Client: My starting design is a nanobody against a SLAP domain-containing protein from Savagea, possibly just one domain of it.

Target: MQIQFHPTWERQLSKSDLDIWKQTYETSTSKTNERFSPILPVRKKDGGIAVHTFIQNASDHILRIEAPKMNYETNNTLIATAQFPYTLEIPANSVMPWTFVFSKTMLRNDEHLHGQLHWTNC

Nanobody: QVQLVETGGGLVQAGGSLRLSCATSGFTISGYLGGWYRQAPGKERELVASIFLFNVTKYADSVKGRFTISRDNAKNTISLEMNSLKPDDTAVYYCNIKDLFLPDLNNWGQGTQVTVSS

In silico complex, binder last:
Amino acid sequence: MQIQFHPTWERQLSKSDLDIWKQTYETSTSKTNERFSPILPVRKKDGGIAVHTFIQNASDHILRIEAPKMNYETNNTLIATAQFPYTLEIPANSVMPWTFVFSKTMLRNDEHLHGQLHWTNC
Amino acid sequence: QVQLVETGGGLVQAGGSLRLSCATSGFTISGYLGGWYRQAPGKERELVASIFLFNVTKYADSVKGRFTISRDNAKNTISLEMNSLKPDDTAVYYCNIKDLFLPDLNNWGQGTQVTVSS
């Protein structure tokens, strides 16, 4: 699978920055069937959580994630939930780096940082 | 405010070693691209080493095998261990923190002088 970038990011990132992303993906070679892997959460200064991930599409067709309702959760606990007003299109046989930003108001539990992402189209 | 403070520069004889440190404040560094750059008089600033997610590192060809970048997320520091120093390594060394999703978040330290005498 190849790393691909959202068109807006591709316009904003330098060639050097894009090459760093490509190297980072190649080094993290533990590829899985999981839609969102790895999960790299960061606690924001305002108390929210930014969840960095690769969105993985191992299929032969475009994956569309439209206005997703994203749940960030660990086992028995919902950490955060939000519906995002955007559409992501991940090309066939590709991965796309993305960050789901959960503001403080989107948190349902602030005791946990590490979890997994789940989504549905709306 | 984001602040970056470099320490550890100085004068050293060729073949010697220095360790540069960059202390950061105002945010957590774990999700950002960290880097060391250098600029010699009359030359363009160049990347020396960078460290990103999963501790993925990149080095300029001129320093490979001699320099090591590292990051301590608990201390919010980025370090550059410089061994087998050469006169050509003489430059001002700058710490850099960059958000690869927000291009206008690109923070530089004020720099620390490294001078390698023959």

How does it sit?

Consultant: The structures and binding outcomes here all come from computation, and none is measured. Numbering runs sequentially along each chain, with no antibody scheme.

The nanobody lies against a target helix. L33 in CDR1 touches target I20, while F52, L53, F54 and V56 in CDR2 cover the helix from I20 to T27 and reach the neighboring loops and strands. In CDR3, K98 forms a salt bridge with target D17, and L100 and F101 lean on target W21.

Client: What does K58L do? That CDR2 lysine only grazes target Q23.

Consultant: The modelled interaction is about the same. Leucine reaches target I20, but binder F54 loses target P38, so the changes may offset each other. The parent sequence, meaning the best so far, stays.

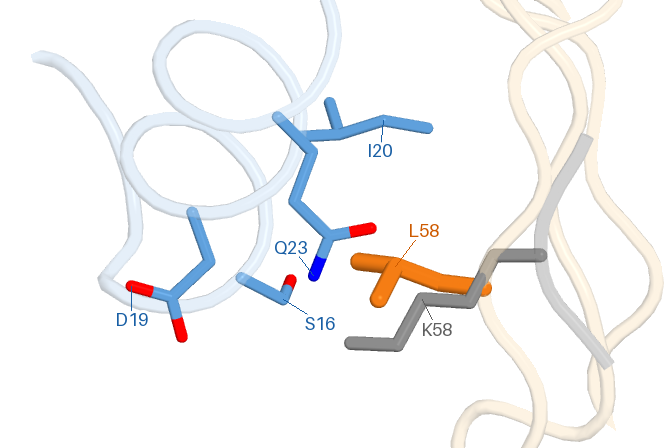
K58L near target I20 and Q23, with the old side chain gray, the new one orange and target residues blue. In every panel, a dashed line is a polar contact in that particular model; some don't hold up in repeat predictions, and the text doesn't count them.

Client: And F52L, where the CDR2 ring rests on target I20, W21 and T24?

Consultant: That weakens the modelled interaction, and no reliable pose emerges. Leucine is still hydrophobic, but probably lacks the broad, flat face needed to span those helix turns.

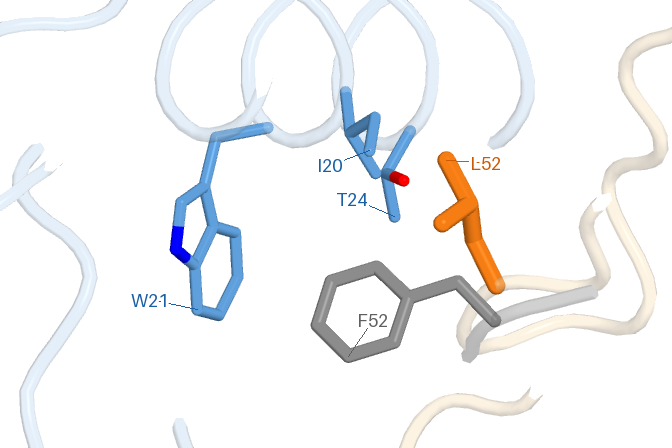
F52L overlaid on the parent's pose, with target I20, W21 and T24.

Client: What about L33Q/P103D? L33 touches target I20, and P103 in CDR3 brushes target Q12.

Consultant: The modelled interaction gets weaker, and the placement is uncertain. Glutamine may suit the nonpolar I20 poorly, or aspartate's charge may be unwelcome in CDR3. This variant cannot separate them.

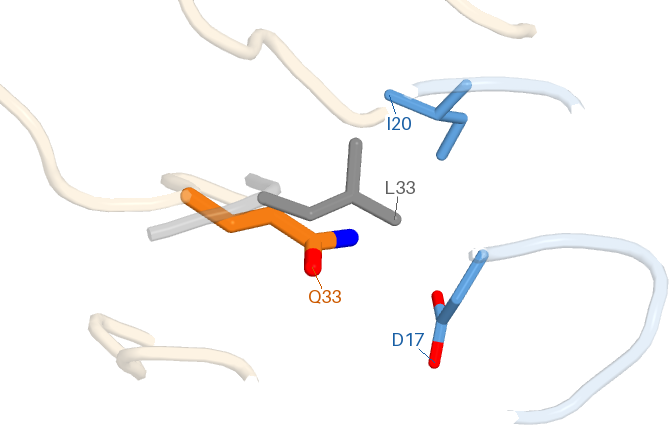
L33Q near target D17 and I20.

Client: How does S30D/G31T fare? Both CDR1 residues skim target V42, and G31 also skims H52.

Consultant: The modelled interaction gets much stronger, and this becomes the parent sequence. T31 nestles against L40 and H52 on the target's strands, while D30 has no lasting contact. In CDR3, L102 picks up target H52 and T99, and F101 gains a backbone hydrogen bond to target W9. Threonine plausibly fills space that glycine leaves empty and steadies the loop, though the swaps arrive together.

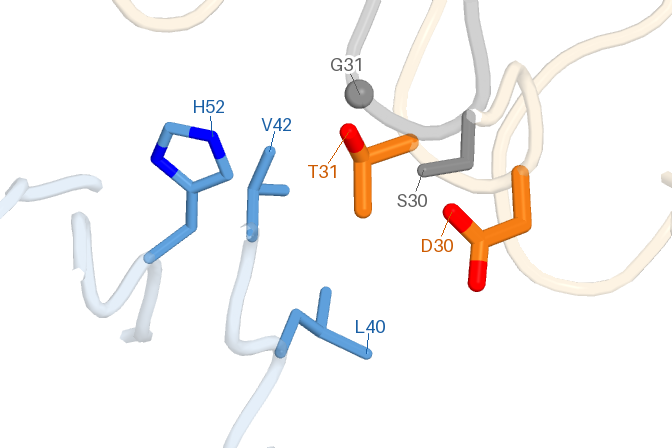
S30D/G31T with target L40, V42 and H52.

Client: Take L33N/F101R. L33 touches target I20, and F101, besides that hydrogen bond, meets target W21, L40, H52 and P97.

Consultant: Here the modelled interaction is far weaker, with no dependable pose. Both swaps put polar groups on largely nonpolar surface. Burying arginine's charge could be especially costly, but either may be responsible.

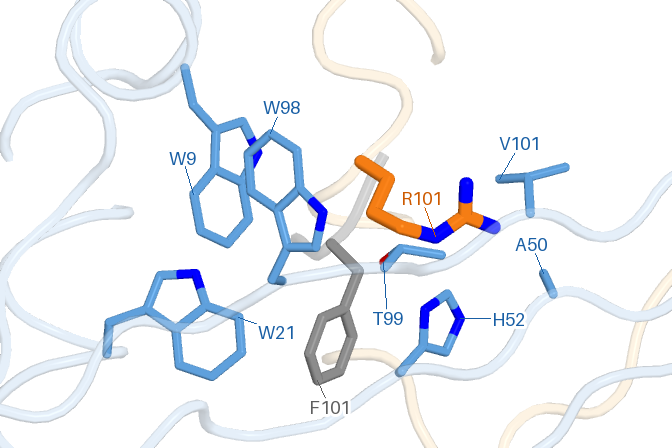
L33N/F101R overlaid on the parent's pose, showing position 101 with target W9, W21 and H52.

Client: And K58I, replacing the lysine that grazes target Q23?

Consultant: The modelled interaction holds about level, so the swap is not kept. Isoleucine contacts target I20 and Q23. As with leucine, extra packing brings no clear benefit, suggesting this position is peripheral.

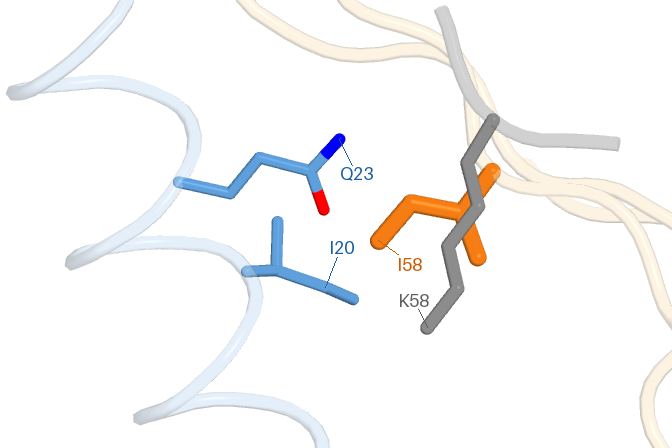
K58I beside target I20 and Q23.

Client: What happens with L100N/P103H? L100 contacts target D17, I20 and W21, with a backbone hydrogen bond to W21. P103 now lies against target W9, Q12 and L13.

Consultant: The modelled interaction weakens sharply, and the nanobody has no convincing placement. Asparagine may be too polar to cover the tryptophan, and histidine could disturb the loop. Their shares are unknown.

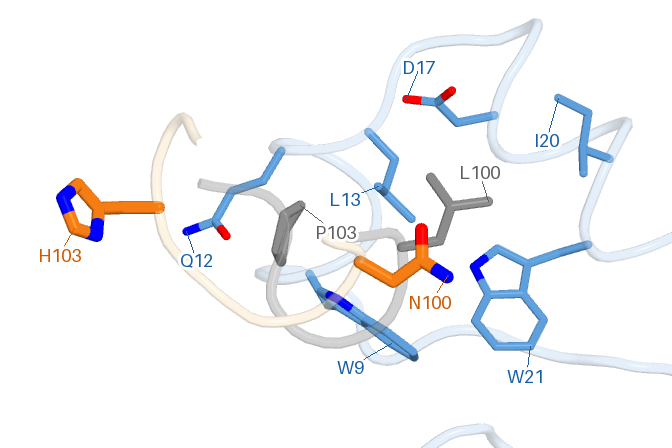
L100N/P103H overlaid on the parent's pose, with target W9, Q12, L13, D17 and W21.

Client: Consider F52Y/F54L. F52 covers target I20, W21 and T24, and binder F54 meets target T24, S28, P38 and the target's own F54.

Consultant: A much weaker modelled interaction results, without a trustworthy pose. Tyrosine's hydroxyl might be buried without a partner, or leucine might fall short of the surface the second ring reaches.

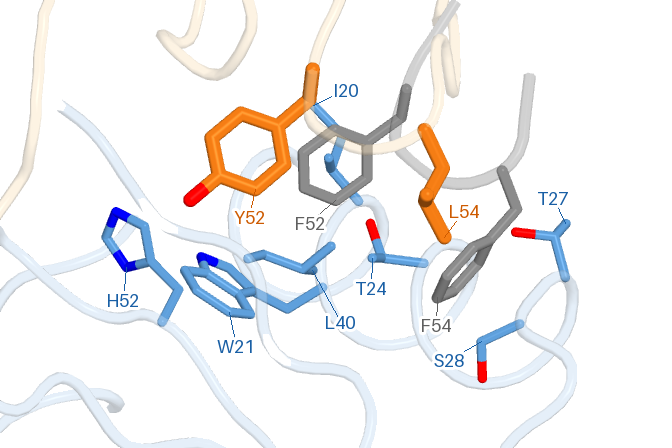
F52Y/F54L with target I20, W21, T24 and S28.

Client: How about F52L/L100I? Both original residues touch target I20 and W21, with F52 extending to T24 and L100 to D17.

Consultant: The modelled interaction gets much weaker, and the pose shifts. L52 only brushes target D17, while I100 moves to target T8, W9 and Q12. Binder F54 trades target S28 for W21, L40 and H52, L33 leaves target I20, and F101 loses its hydrogen bond. The usual grip on the helix seems to slip. F52L is unfavorable alone, so isoleucine's part is unclear.

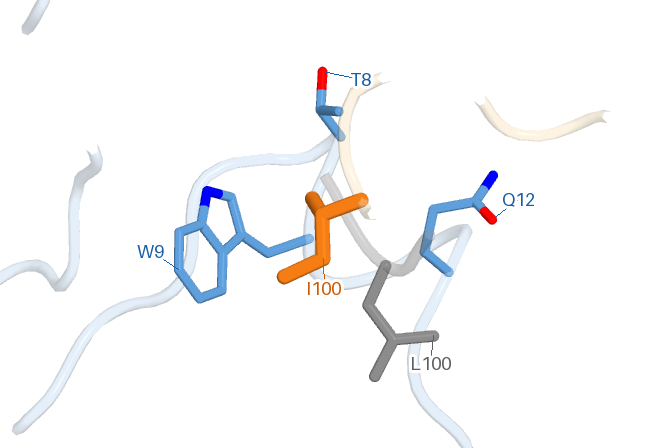
F52L/L100I with the parent overlaid on the variant's pose, showing position 100 with target T8, W9 and Q12.

Client: What of F52A/V56Y? F52 spans target I20, W21 and T24, and nearby V56 touches T24 and T27.

Consultant: This greatly weakens the modelled interaction and leaves the pose unresolved. Alanine presumably opens a gap over the helix, which added bulk at 56 does not make up for and might worsen.

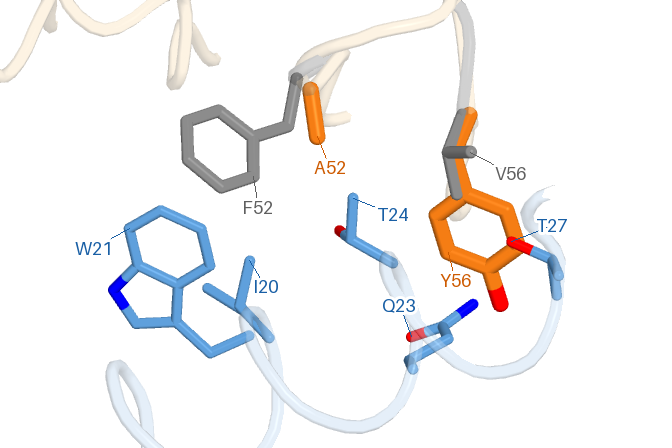
F52A/V56Y overlaid on the parent's pose, with target I20, W21, T24 and T27.

Client: And P103F, where proline lies against target W9, Q12 and L13?

Consultant: The modelled interaction gets stronger, making this the parent sequence. Phenylalanine keeps the same partners, probably covering them more fully. Binder L105 gains target L13, and F101 now packs against target W9. The backbone hydrogen bonds of L100 and F101 disappear, so improved hydrophobic packing appears to outweigh them.

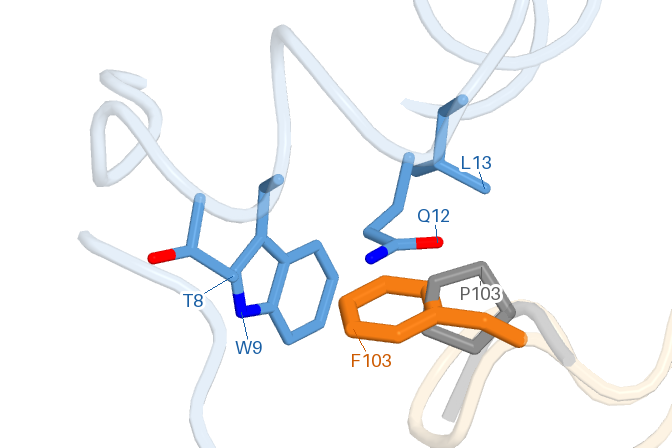
P103F with target T8, W9, Q12 and L13.

Client: What does L33F/L102Y give? L33 sits on target I20, and L102 in CDR3 on target H52 and T99.

Consultant: The modelled interaction is much weaker, and no pose is well defined. One or both rings may be too bulky for the space a leucine fills, so extra size evidently does not help everywhere.

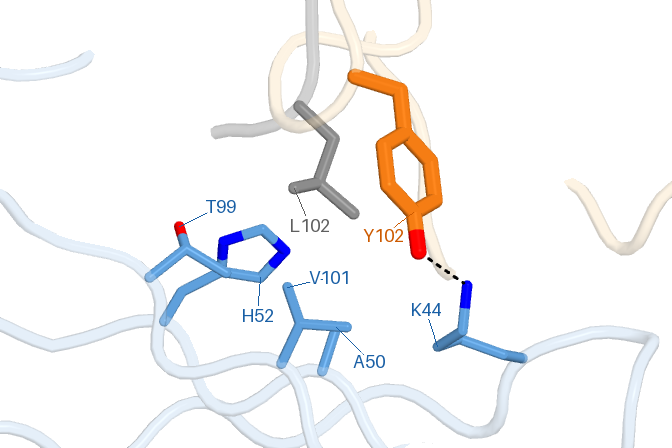
L33F/L102Y, showing position 102 with target H52, T99 and V101.

Client: Suppose we make T31G/F103P. T31 contacts target L40 and H52, and F103 contacts W9, Q12 and L13.

Consultant: The modelled interaction becomes far weaker, with no credible pose. Only S30D remains of the adopted swaps. The previous parent holds a pose with proline at 103 and differs from this variant only at 31, which points to T31 as important and D30 as insufficient alone.

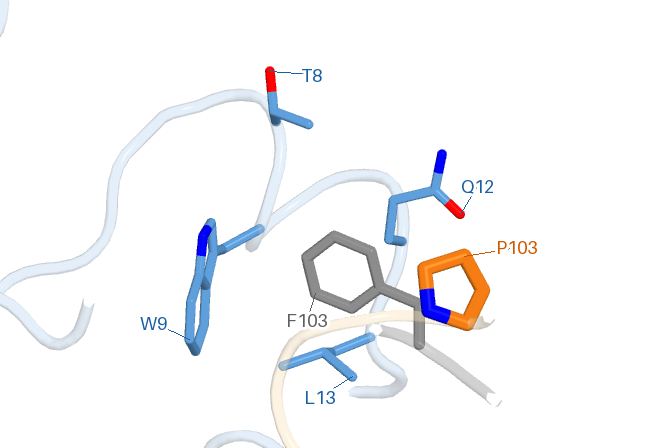
T31G/F103P overlaid on the parent's pose, showing position 103 with target W9, Q12 and L13.

Client: And F103Y, adding a hydroxyl to the ring on target W9, Q12 and L13?

Consultant: It makes the modelled interaction weaker. Tyrosine keeps those partners, adds target T8 and hydrogen bonds to W9, so the contacts don't explain the loss. Perhaps removing water from the hydroxyl costs more than the bond repays.

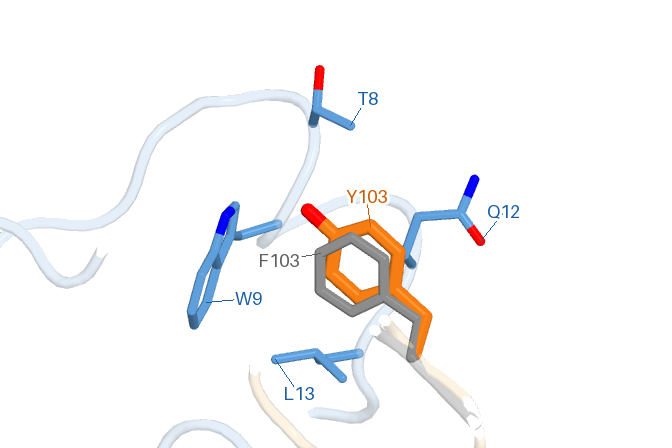
F103Y with target T8, W9, Q12 and L13.

Client: What about L100I/F101M? L100 touches target D17 and W21, and F101 touches W9, W21 and H52.

Consultant: The modelled interaction gets far weaker. M101 keeps the same partners, while I100 trades target D17 for L13. Binder F54 gains target L40 and F103 gains T8, but F52 loses target T24, and L102 loses H52 and T99. Shape probably matters as well as hydrophobicity: earlier branching at 100 or a flexible chain at 101 could unsettle the neighbors.

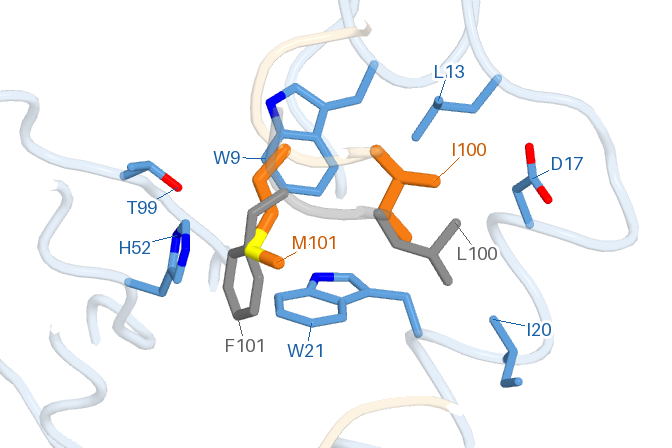
L100I/F101M with target W9, L13, D17, W21 and H52.

Client: How does L100H do, replacing the leucine on target D17 and W21?

Consultant: On its own it leaves the modelled interaction much weaker and the placement in doubt. Histidine might seem a partner for aspartate, but its flat, polar ring likely fits against W21 less well than leucine.

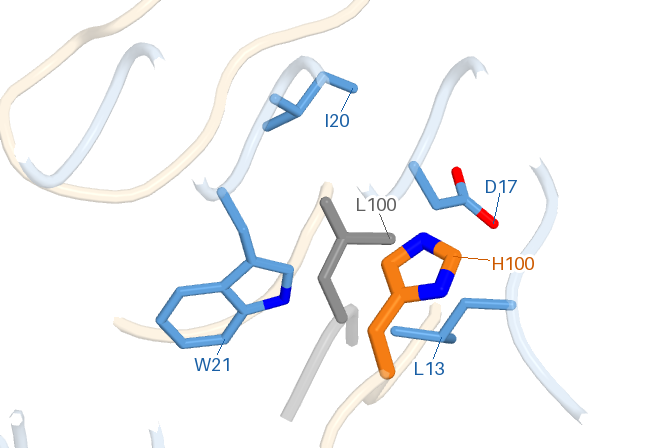
L100H overlooking target L13, D17, I20 and W21.

Client: And V56K/D99T? V56 rests on target T24, and D99 in CDR3 just grazes target H52.

Consultant: The modelled interaction weakens greatly, and no clear pose forms. A long, charged lysine may suit the helix surface poorly, or D99 may help shape CDR3 despite its slight contact. The cause remains open.

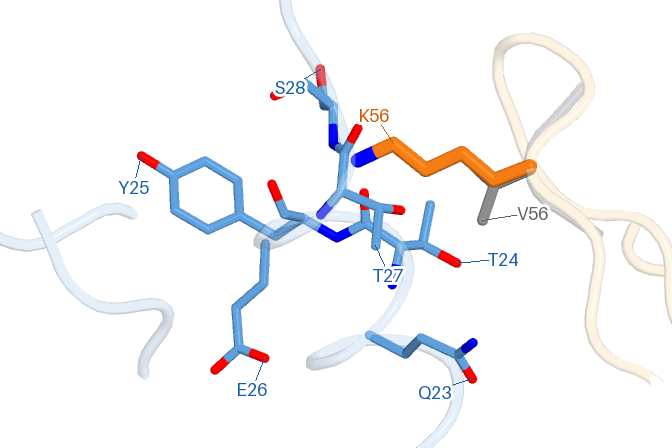
V56K/D99T overlaid on the parent's pose, showing position 56 with target Q23, T24 and T27.

Client: Which design comes out best overall?

Consultant: The one carrying S30D/G31T/P103F. Its modelled interaction is much stronger than the starting design's, and its interface is predicted with confidence.

Final sequence: QVQLVETGGGLVQAGGSLRLSCATSGFTIDTYLGGWYRQAPGKERELVASIFLFNVTKYADSVKGRFTISRDNAKNTISLEMNSLKPDDTAVYYCNIKDLFLFDLNNWGQGTQVTVSS

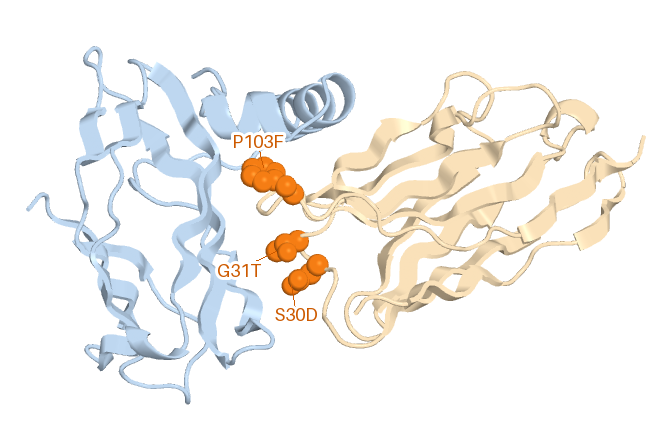
The final complex, with the target pale blue, the nanobody pale orange and side chains that differ from the start as orange spheres.

Client: So what does this target want from a binder?

Consultant: The predictions favor closely fitted, mostly hydrophobic coverage centered on target W21. On that helix, they favor phenylalanine at binder 52 and leucine at 100, each supported by a single swap. L33, L53, F54, V56 and F101 surround them, and K98 pairs with target D17, though none of these is tested alone.

Beyond that core, they favor threonine over glycine at binder 31, against target L40 and H52, with L102 nearby on target H52 and T99. At 103, phenylalanine beats both proline and tyrosine on target W9, Q12 and L13, with L105 alongside. Position 58 accepts lysine, leucine or isoleucine about equally.

They argue against shrinking F52, putting polar or charged groups into the hydrophobic core, and enlarging L33 and L102 together. Even similar hydrophobic residues can fit poorly, and an added contact or hydrogen bond does not guarantee stronger predicted binding.